# A helical minibinder against a nuclease A inhibitor family protein

The binder covers a mixed surface on its target, a nuclease A inhibitor family protein from Oscillatoriales. Acidic loops and the chain's C-terminus lie beside arginines and patches of nonpolar side chains. All structures here are computed, and every gain, loss or neutral effect is an estimate rather than a measurement.

Target sequence: MTCPNPDSTLIDTLRATVEGLYYMSETDRPFEVLQWAGQTTPLTPDRVLQWTGKPQDSPVEVRSLDDFFERLMREQDWHSDQERAIAHRFRTLFELLQQHLSNTQVYRIGEIEIDIYIVGETASGNLIALQTQSVET

Starting binder, 77 residues: QHYHMSMDMQREFLREKRAIVKELGSSESDRKILKALRELDDLNEVEEAARQIENPELRARILELVAEFKARVLAAQ

The predicted pose of the binder on its target:
Amino acid sequence: MTCPNPDSTLIDTLRATVEGLYYMSETDRPFEVLQWAGQTTPLTPDRVLQWTGKPQDSPVEVRSLDDFFERLMREQDWHSDQERAIAHRFRTLFELLQQHLSNTQVYRIGEIEIDIYIVGETASGNLIALQTQSVET
Amino acid sequence: QHYHMSMDMQREFLREKRAIVKELGSSESDRKILKALRELDDLNEVEEAARQIENPELRARILELVAEFKARVLAAQ
Repeated sequence: MTCPNPDSTLIDTLRATVEGLYYMSETDRPFEVLQWAGQTTPLTPDRVLQWTGKPQDSPVEVRSLDDFFERLMREQDWHSDQERAIAHRFRTLFELLQQHLSNTQVYRIGEIEIDIYIVGETASGNLIALQTQSVET
Repeated sequence: QHYHMSMDMQREFLREKRAIVKELGSSESDRKILKALRELDDLNEVEEAARQIENPELRARILELVAEFKARVLAAQ
């Protein structure tokens, strides 16, 4: 007997939420939603490097969910309606992650071409990651 | 005078900055300044930060880029 994926609805919701949404740095990169099966807490930089297949000596910077999303959700008086809509999409994503994931961390792996993993634990005890990339020269 | 870049202009600025940095390279200290520029959409603040770049050729190229984008912001107003 196989168990259905208890997180499938959340994964579908996250994928719909990020559809057409880009992390804008020196490049524009979409978000991918990943499930890391068979892994439990505690979440550490070494385990994230393992799961992503990165060298164990890769530089890793850890940020909170709040710190990562602060600029993305920011609205300014001179912003267009389109820029405000993008900020609102990031706020929706942030609130969804806060509502459904615990022990969230943002892992930034590498230098210049930085892989970003937003990782958290579901109520089922599984890990979900949102993956994107930043180019920072 | 305000020189606020739109999101599209900021993306273009950062892409052109990336091309300059790829051509000239950057020291660790200058990379810290270049990284901080990502957080700024006000070209006056970008200019102020760029003046602190130690490498004179890199500094000159980035300031030239700032001047080009200031002109683009004014033309769009």

At the outset, the binder's His4 and Asp41 meet target Trp78. On binder helix 1, Met7 packs against target Met24, Glu83 and Ile86, while Arg11 and Lys17 form salt bridges with target Asp28 and Glu26. On helix 2, Lys35 and Arg38 pair with target Glu136, and Glu39 with target Arg71. Each variant is compared with the baseline, the best design up to that point.

## 1. A71G

For A71G, the prediction is essentially unchanged binding. Binder position 71 lies in helix 4, where neither alanine nor glycine makes a lasting target contact. Glycine usually weakens a helix, but no cost is evident here. The starting design remains the baseline.

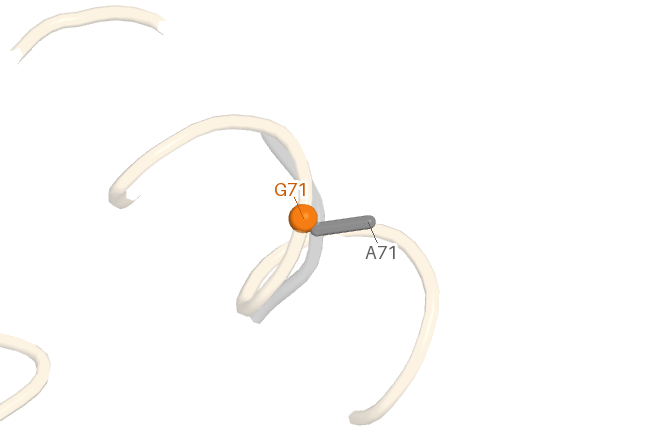
A71G is shown with no target residue near enough to draw; close-ups use gray for old side chains, orange for new ones and blue for the target. Dashes in these pictures mark polar contacts in a single prediction; the text follows the consensus of the predictions, so the two can differ.

## 2. L14E and K17Y

The predicted effect of L14E with K17Y is a reduction in binding. In helix 1, Leu14 grazes target Ser25 and Glu26, while Lys17 pairs with Glu26 and hydrogen-bonds to the backbone of target Thr137. The variant cannot be placed reliably and is set aside. Removing a positive charge and adding a negative one near Glu26 probably creates repulsion, though the mutations cannot be judged separately.

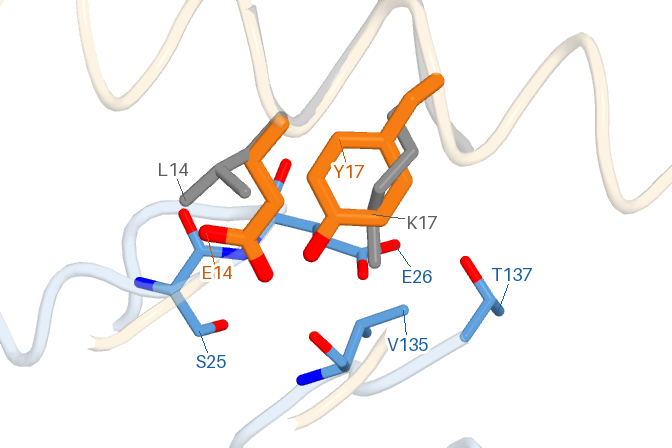
L14E and K17Y are overlaid on the earlier pose, with target Ser25, Glu26, Val135 and Thr137.

## 3. L34P and E39I

With L34P and E39I, the binder is expected to bind less avidly. In helix 2, Leu34 brushes target Thr137, and Glu39 pairs with target Arg71. No dependable binding mode emerges, and the baseline stands. Proline may distort the helix and isoleucine cannot form the salt bridge, so either could be responsible.

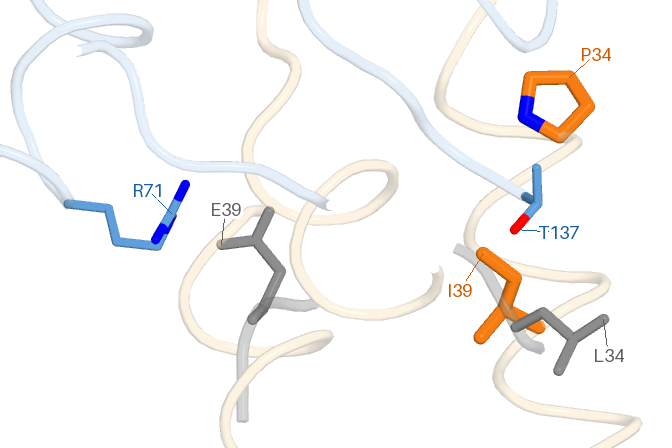
L34P and E39I are superimposed on the earlier pose, beside target Arg71 and Thr137.

## 4. R18Y

For R18Y, the computed verdict is little change. Arg18 in helix 1 packs against target Glu26, Val135 and Thr137. Tyrosine keeps these contacts, adds target Thr27 and hydrogen-bonds to target Glu113. Binder Gln10 and Leu14 also settle against target Met24 and Ser25. The added contacts may merely offset the loss of positive charge in acidic surroundings. Arg18 stays.

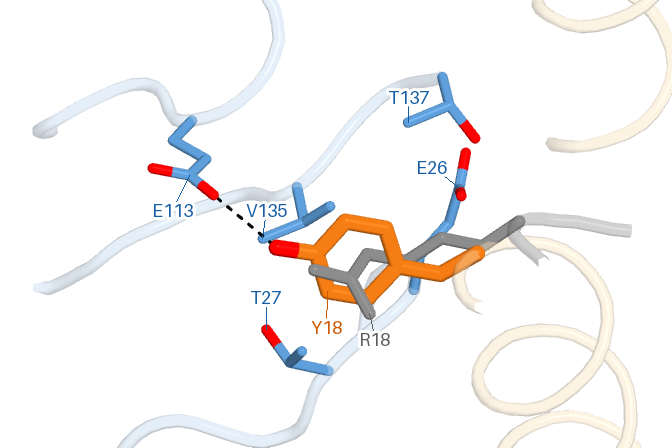
R18Y appears among target Glu26, Thr27, Glu113, Val135 and Thr137.

## 5. K17E

The modelled effect of K17E is weaker binding. Lys17 supplies the salt bridge to target Glu26 and the hydrogen bond to Thr137; with glutamate, the binder's placement becomes uncertain. This single mutation suggests that Glu26 needs a positive partner here, or at least tolerates another acid poorly. Lysine is retained.

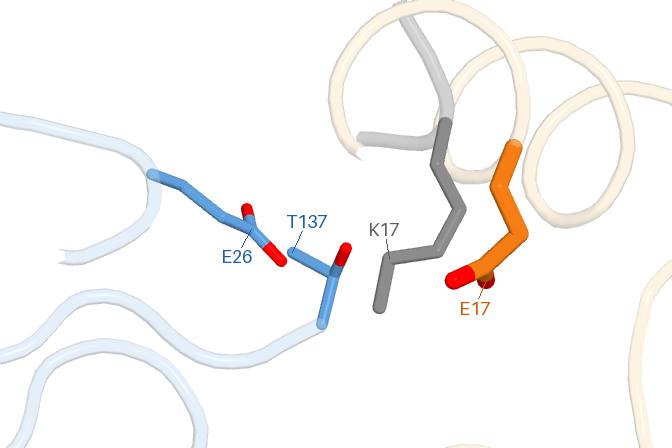
K17E is shown with target Glu26 and Thr137.

## 6. S29E and R38N

With S29E and R38N, the binder is predicted to bind more avidly. Both lie in helix 2, but position 29 has no persistent target contact as either residue. Arg38 pairs with target Glu136 while sitting close to the like charge of target Arg71. Asn38 instead packs against target Glu26 and hydrogen-bonds to it, and binder Lys35 gains packing on Glu136.

A neutral amide plausibly relieves repulsion while preserving a polar contact, although a contribution from Glu29 cannot be excluded. Both mutations enter the baseline.

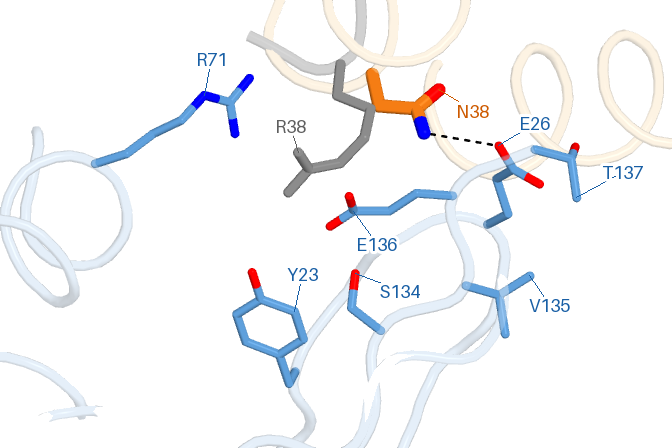
R38N is shown amid target residues including Glu26, Arg71 and Glu136.

## 7. E39D

For E39D, the prediction is much weaker binding. Aspartate keeps the salt bridge to target Arg71 and even packs against it, but its neighbours rearrange. Binder Lys35 leaves target Glu136 for Glu61, and binder Asn38 loses its hydrogen bond to target Glu26 while picking up packing on Glu136. The shorter side chain may reach Arg71 only by pulling helix 2 out of position. The baseline keeps Glu39.

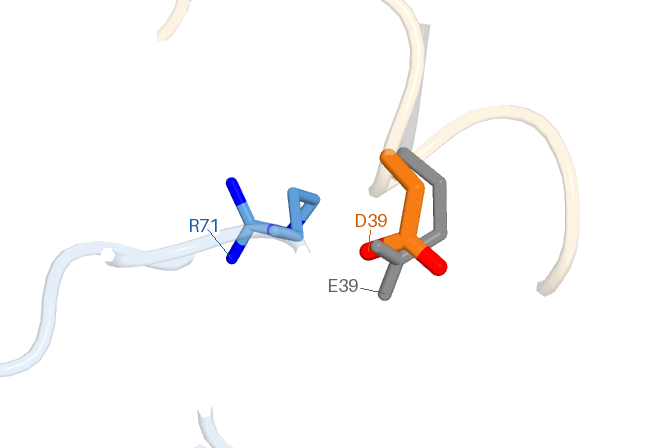
E39D is shown beside target Arg71.

## 8. V21T and N38R

Against the baseline, the computed effect of V21T with N38R is a reduction. In helix 1, Val21 packs on target Thr137, whereas threonine hydrogen-bonds to it. Arg38 recovers the salt bridge to target Glu136, but gives up the Glu26 contacts and approaches target Arg63 and Arg108. As in variant 6, the comparison suggests that arginine suits position 38 poorly, though neither isolates it. Both mutations are dropped.

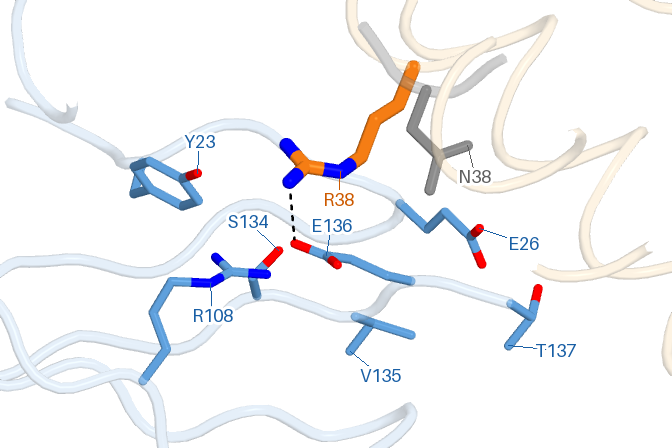
N38R is shown with target residues including Glu26, Arg108 and Glu136.

## 9. R18M and K35E

With R18M and K35E, the binder is expected to bind far less avidly. Baseline Arg18 packs on target Glu26, and Lys35 pairs with target Glu136 despite the nearby positive charge of target Arg108. The variant has no well-defined docked position and is discarded. Since position 18 accepted uncharged tyrosine earlier, placing an acid opposite Glu136 is the likelier cause, but methionine may contribute.

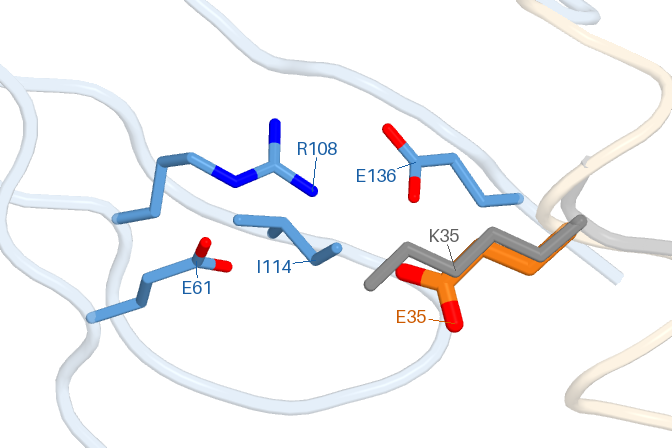
K35E is shown with target Glu61, Arg108, Ile114 and Glu136.

## 10. E39Y

For E39Y, the computed verdict is much stronger binding. Glu39 offers only its salt bridge to target Arg71. Tyrosine packs against both Arg71 and target Glu136, and hydrogen-bonds to the latter.

An aromatic ring can lie favorably against an arginine, while its hydroxyl can donate a hydrogen bond to an acid. Together with the aspartate result, this suggests that reach and packing matter more here than negative charge. Tyr39 joins the baseline.

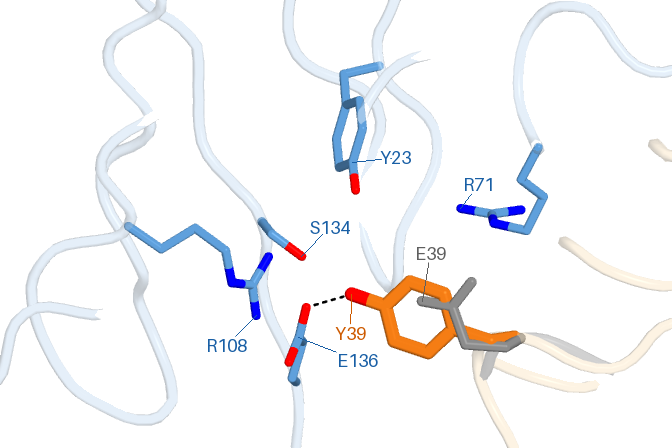
E39Y is shown among target Tyr23, Arg71, Arg108, Ser134 and Glu136.

## 11. K17N and L34T

The predicted effect of K17N with L34T is a large reduction in binding. Asparagine cannot reproduce the salt bridge from Lys17 to target Glu26. Threonine, a poorer helix former, replaces a leucine that only skims target Thr137. No trustworthy arrangement of the complex results, and the baseline holds. The loss agrees with the other Lys17 substitutions, although Thr34 may share the blame.

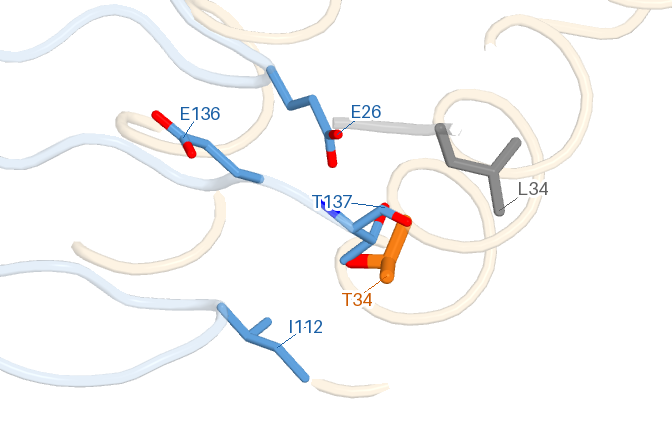
L34T is overlaid on the earlier pose, with target Glu26, Ile112, Glu136 and Thr137.

## 12. E16R

With E16R, the modelled binder holds the target more avidly. Neither glutamate nor arginine at this helix 1 position makes a sustained target contact, so the contacts do not explain the gain. Longer-range attraction to the acidic loops is one possibility. Arg16 is carried forward.

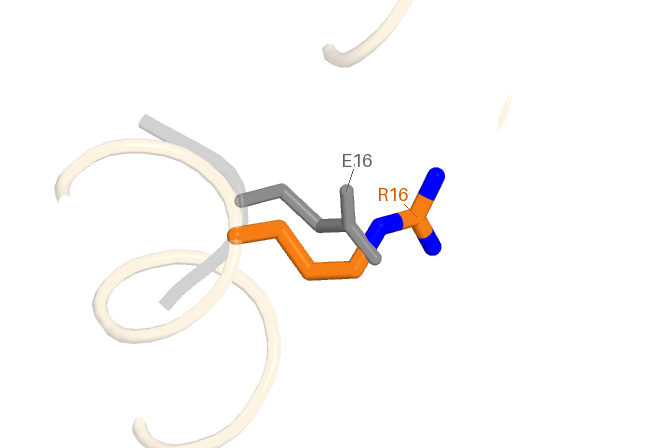
E16R is shown with no target residue close enough to draw.

## 13. M9I and S26A

For M9I with S26A, the prediction is about the same binding. Binder Met9 in helix 1 and Ser26 in the following loop have no regular target contact, and neither do their replacements. Their separation from the interface probably explains the tolerance. The baseline is unchanged.

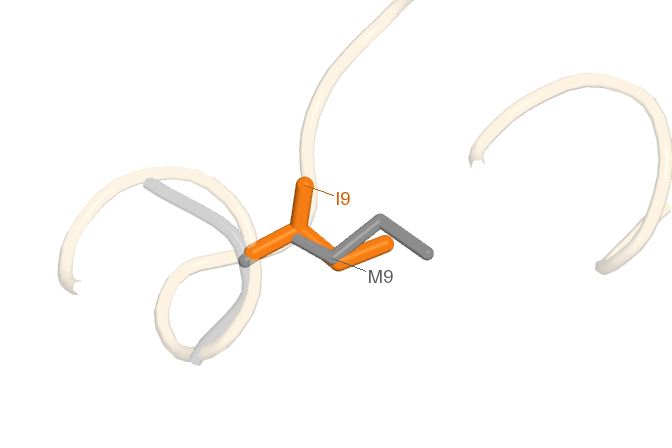
M9I is shown without any target residue in drawing range.

## 14. I20T and K22L

The modelled effect of I20T with K22L is a steep fall in binding. Neither Ile20 nor Lys22 in helix 1 steadily touches the target, yet the variant cannot be docked convincingly. Direct contacts offer no explanation; disturbed packing within the binder or the loss of a positive charge might be involved. Neither mutation is kept.

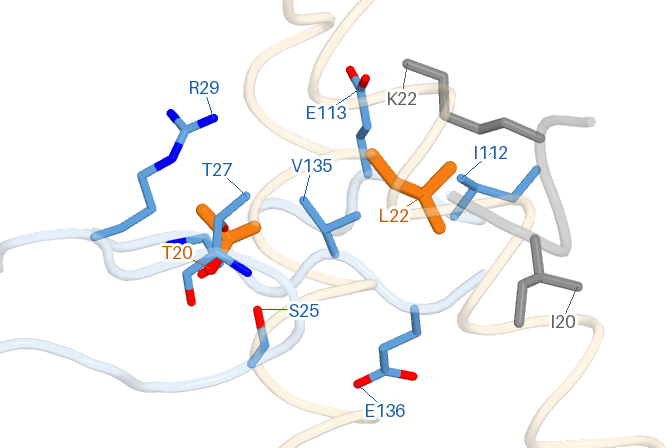
I20T and K22L are laid onto the earlier pose, with target residues including Thr27, Arg29, Glu113 and Val135.

## 15. K32V

With K32V, the binder is expected to bind much as before. This helix 2 position has no lasting target contact as lysine or valine. Evidently not every positive charge on the binder counts, and the baseline retains Lys32.

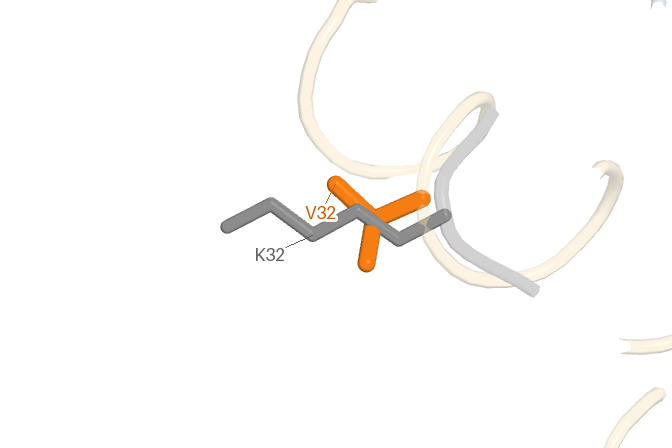
K32V is shown with no target residue near enough to include.

## 16. E12D and S26A

For E12D with S26A, the computed verdict is no appreciable change. Binder position 12 in helix 1 keeps its charge, and neither it nor binder loop position 26 engages the target steadily before or after. The mutations are not adopted.

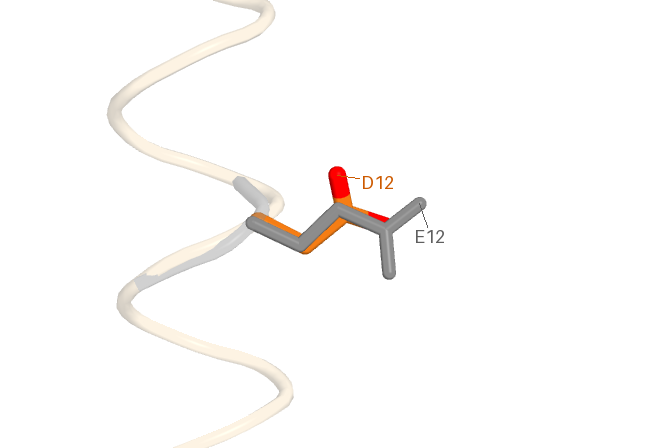
E12D is shown with no target residue within drawing distance.

## What the target favors

The best design is variant 12, which carries E16R, S29E, R38N and E39Y. It is predicted to bind far better than the starting design, with a confidently modelled interface.

Final binder: QHYHMSMDMQREFLRRKRAIVKELGSSEEDRKILKALNYLDDLNEVEEAARQIENPELRARILELVAEFKARVLAAQ

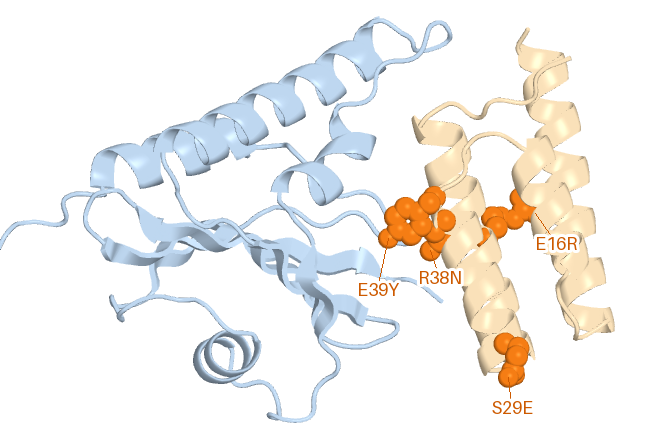
The final complex shows the target in pale blue, the binder in pale orange and the side chains that differ from the start as orange spheres.

Along helix 1, the predictions favor a positive side chain at binder position 17, facing target Glu26. Leu14 and Val21 provide nonpolar packing, and position 18 accepts arginine or tyrosine. Binder His4, Met7, Gln10 and Arg11 cover target Trp78, Met24, Asp28, Glu83 and Ile86, although no variant tests their importance. Arg16 is favored without any steady target contact.

Along helix 2, the predictions favor lysine at binder position 35 for target Glu136, neutral asparagine at 38 for target Glu26, and tyrosine at 39 to span target Arg71 and Glu136. They argue clearly against glutamate at 17 and aspartate at 39. More tentatively, because the mutations come in pairs, they disfavor acids at 14 and 35, arginine at 38, and changes to Leu34, Ile20 or Lys22.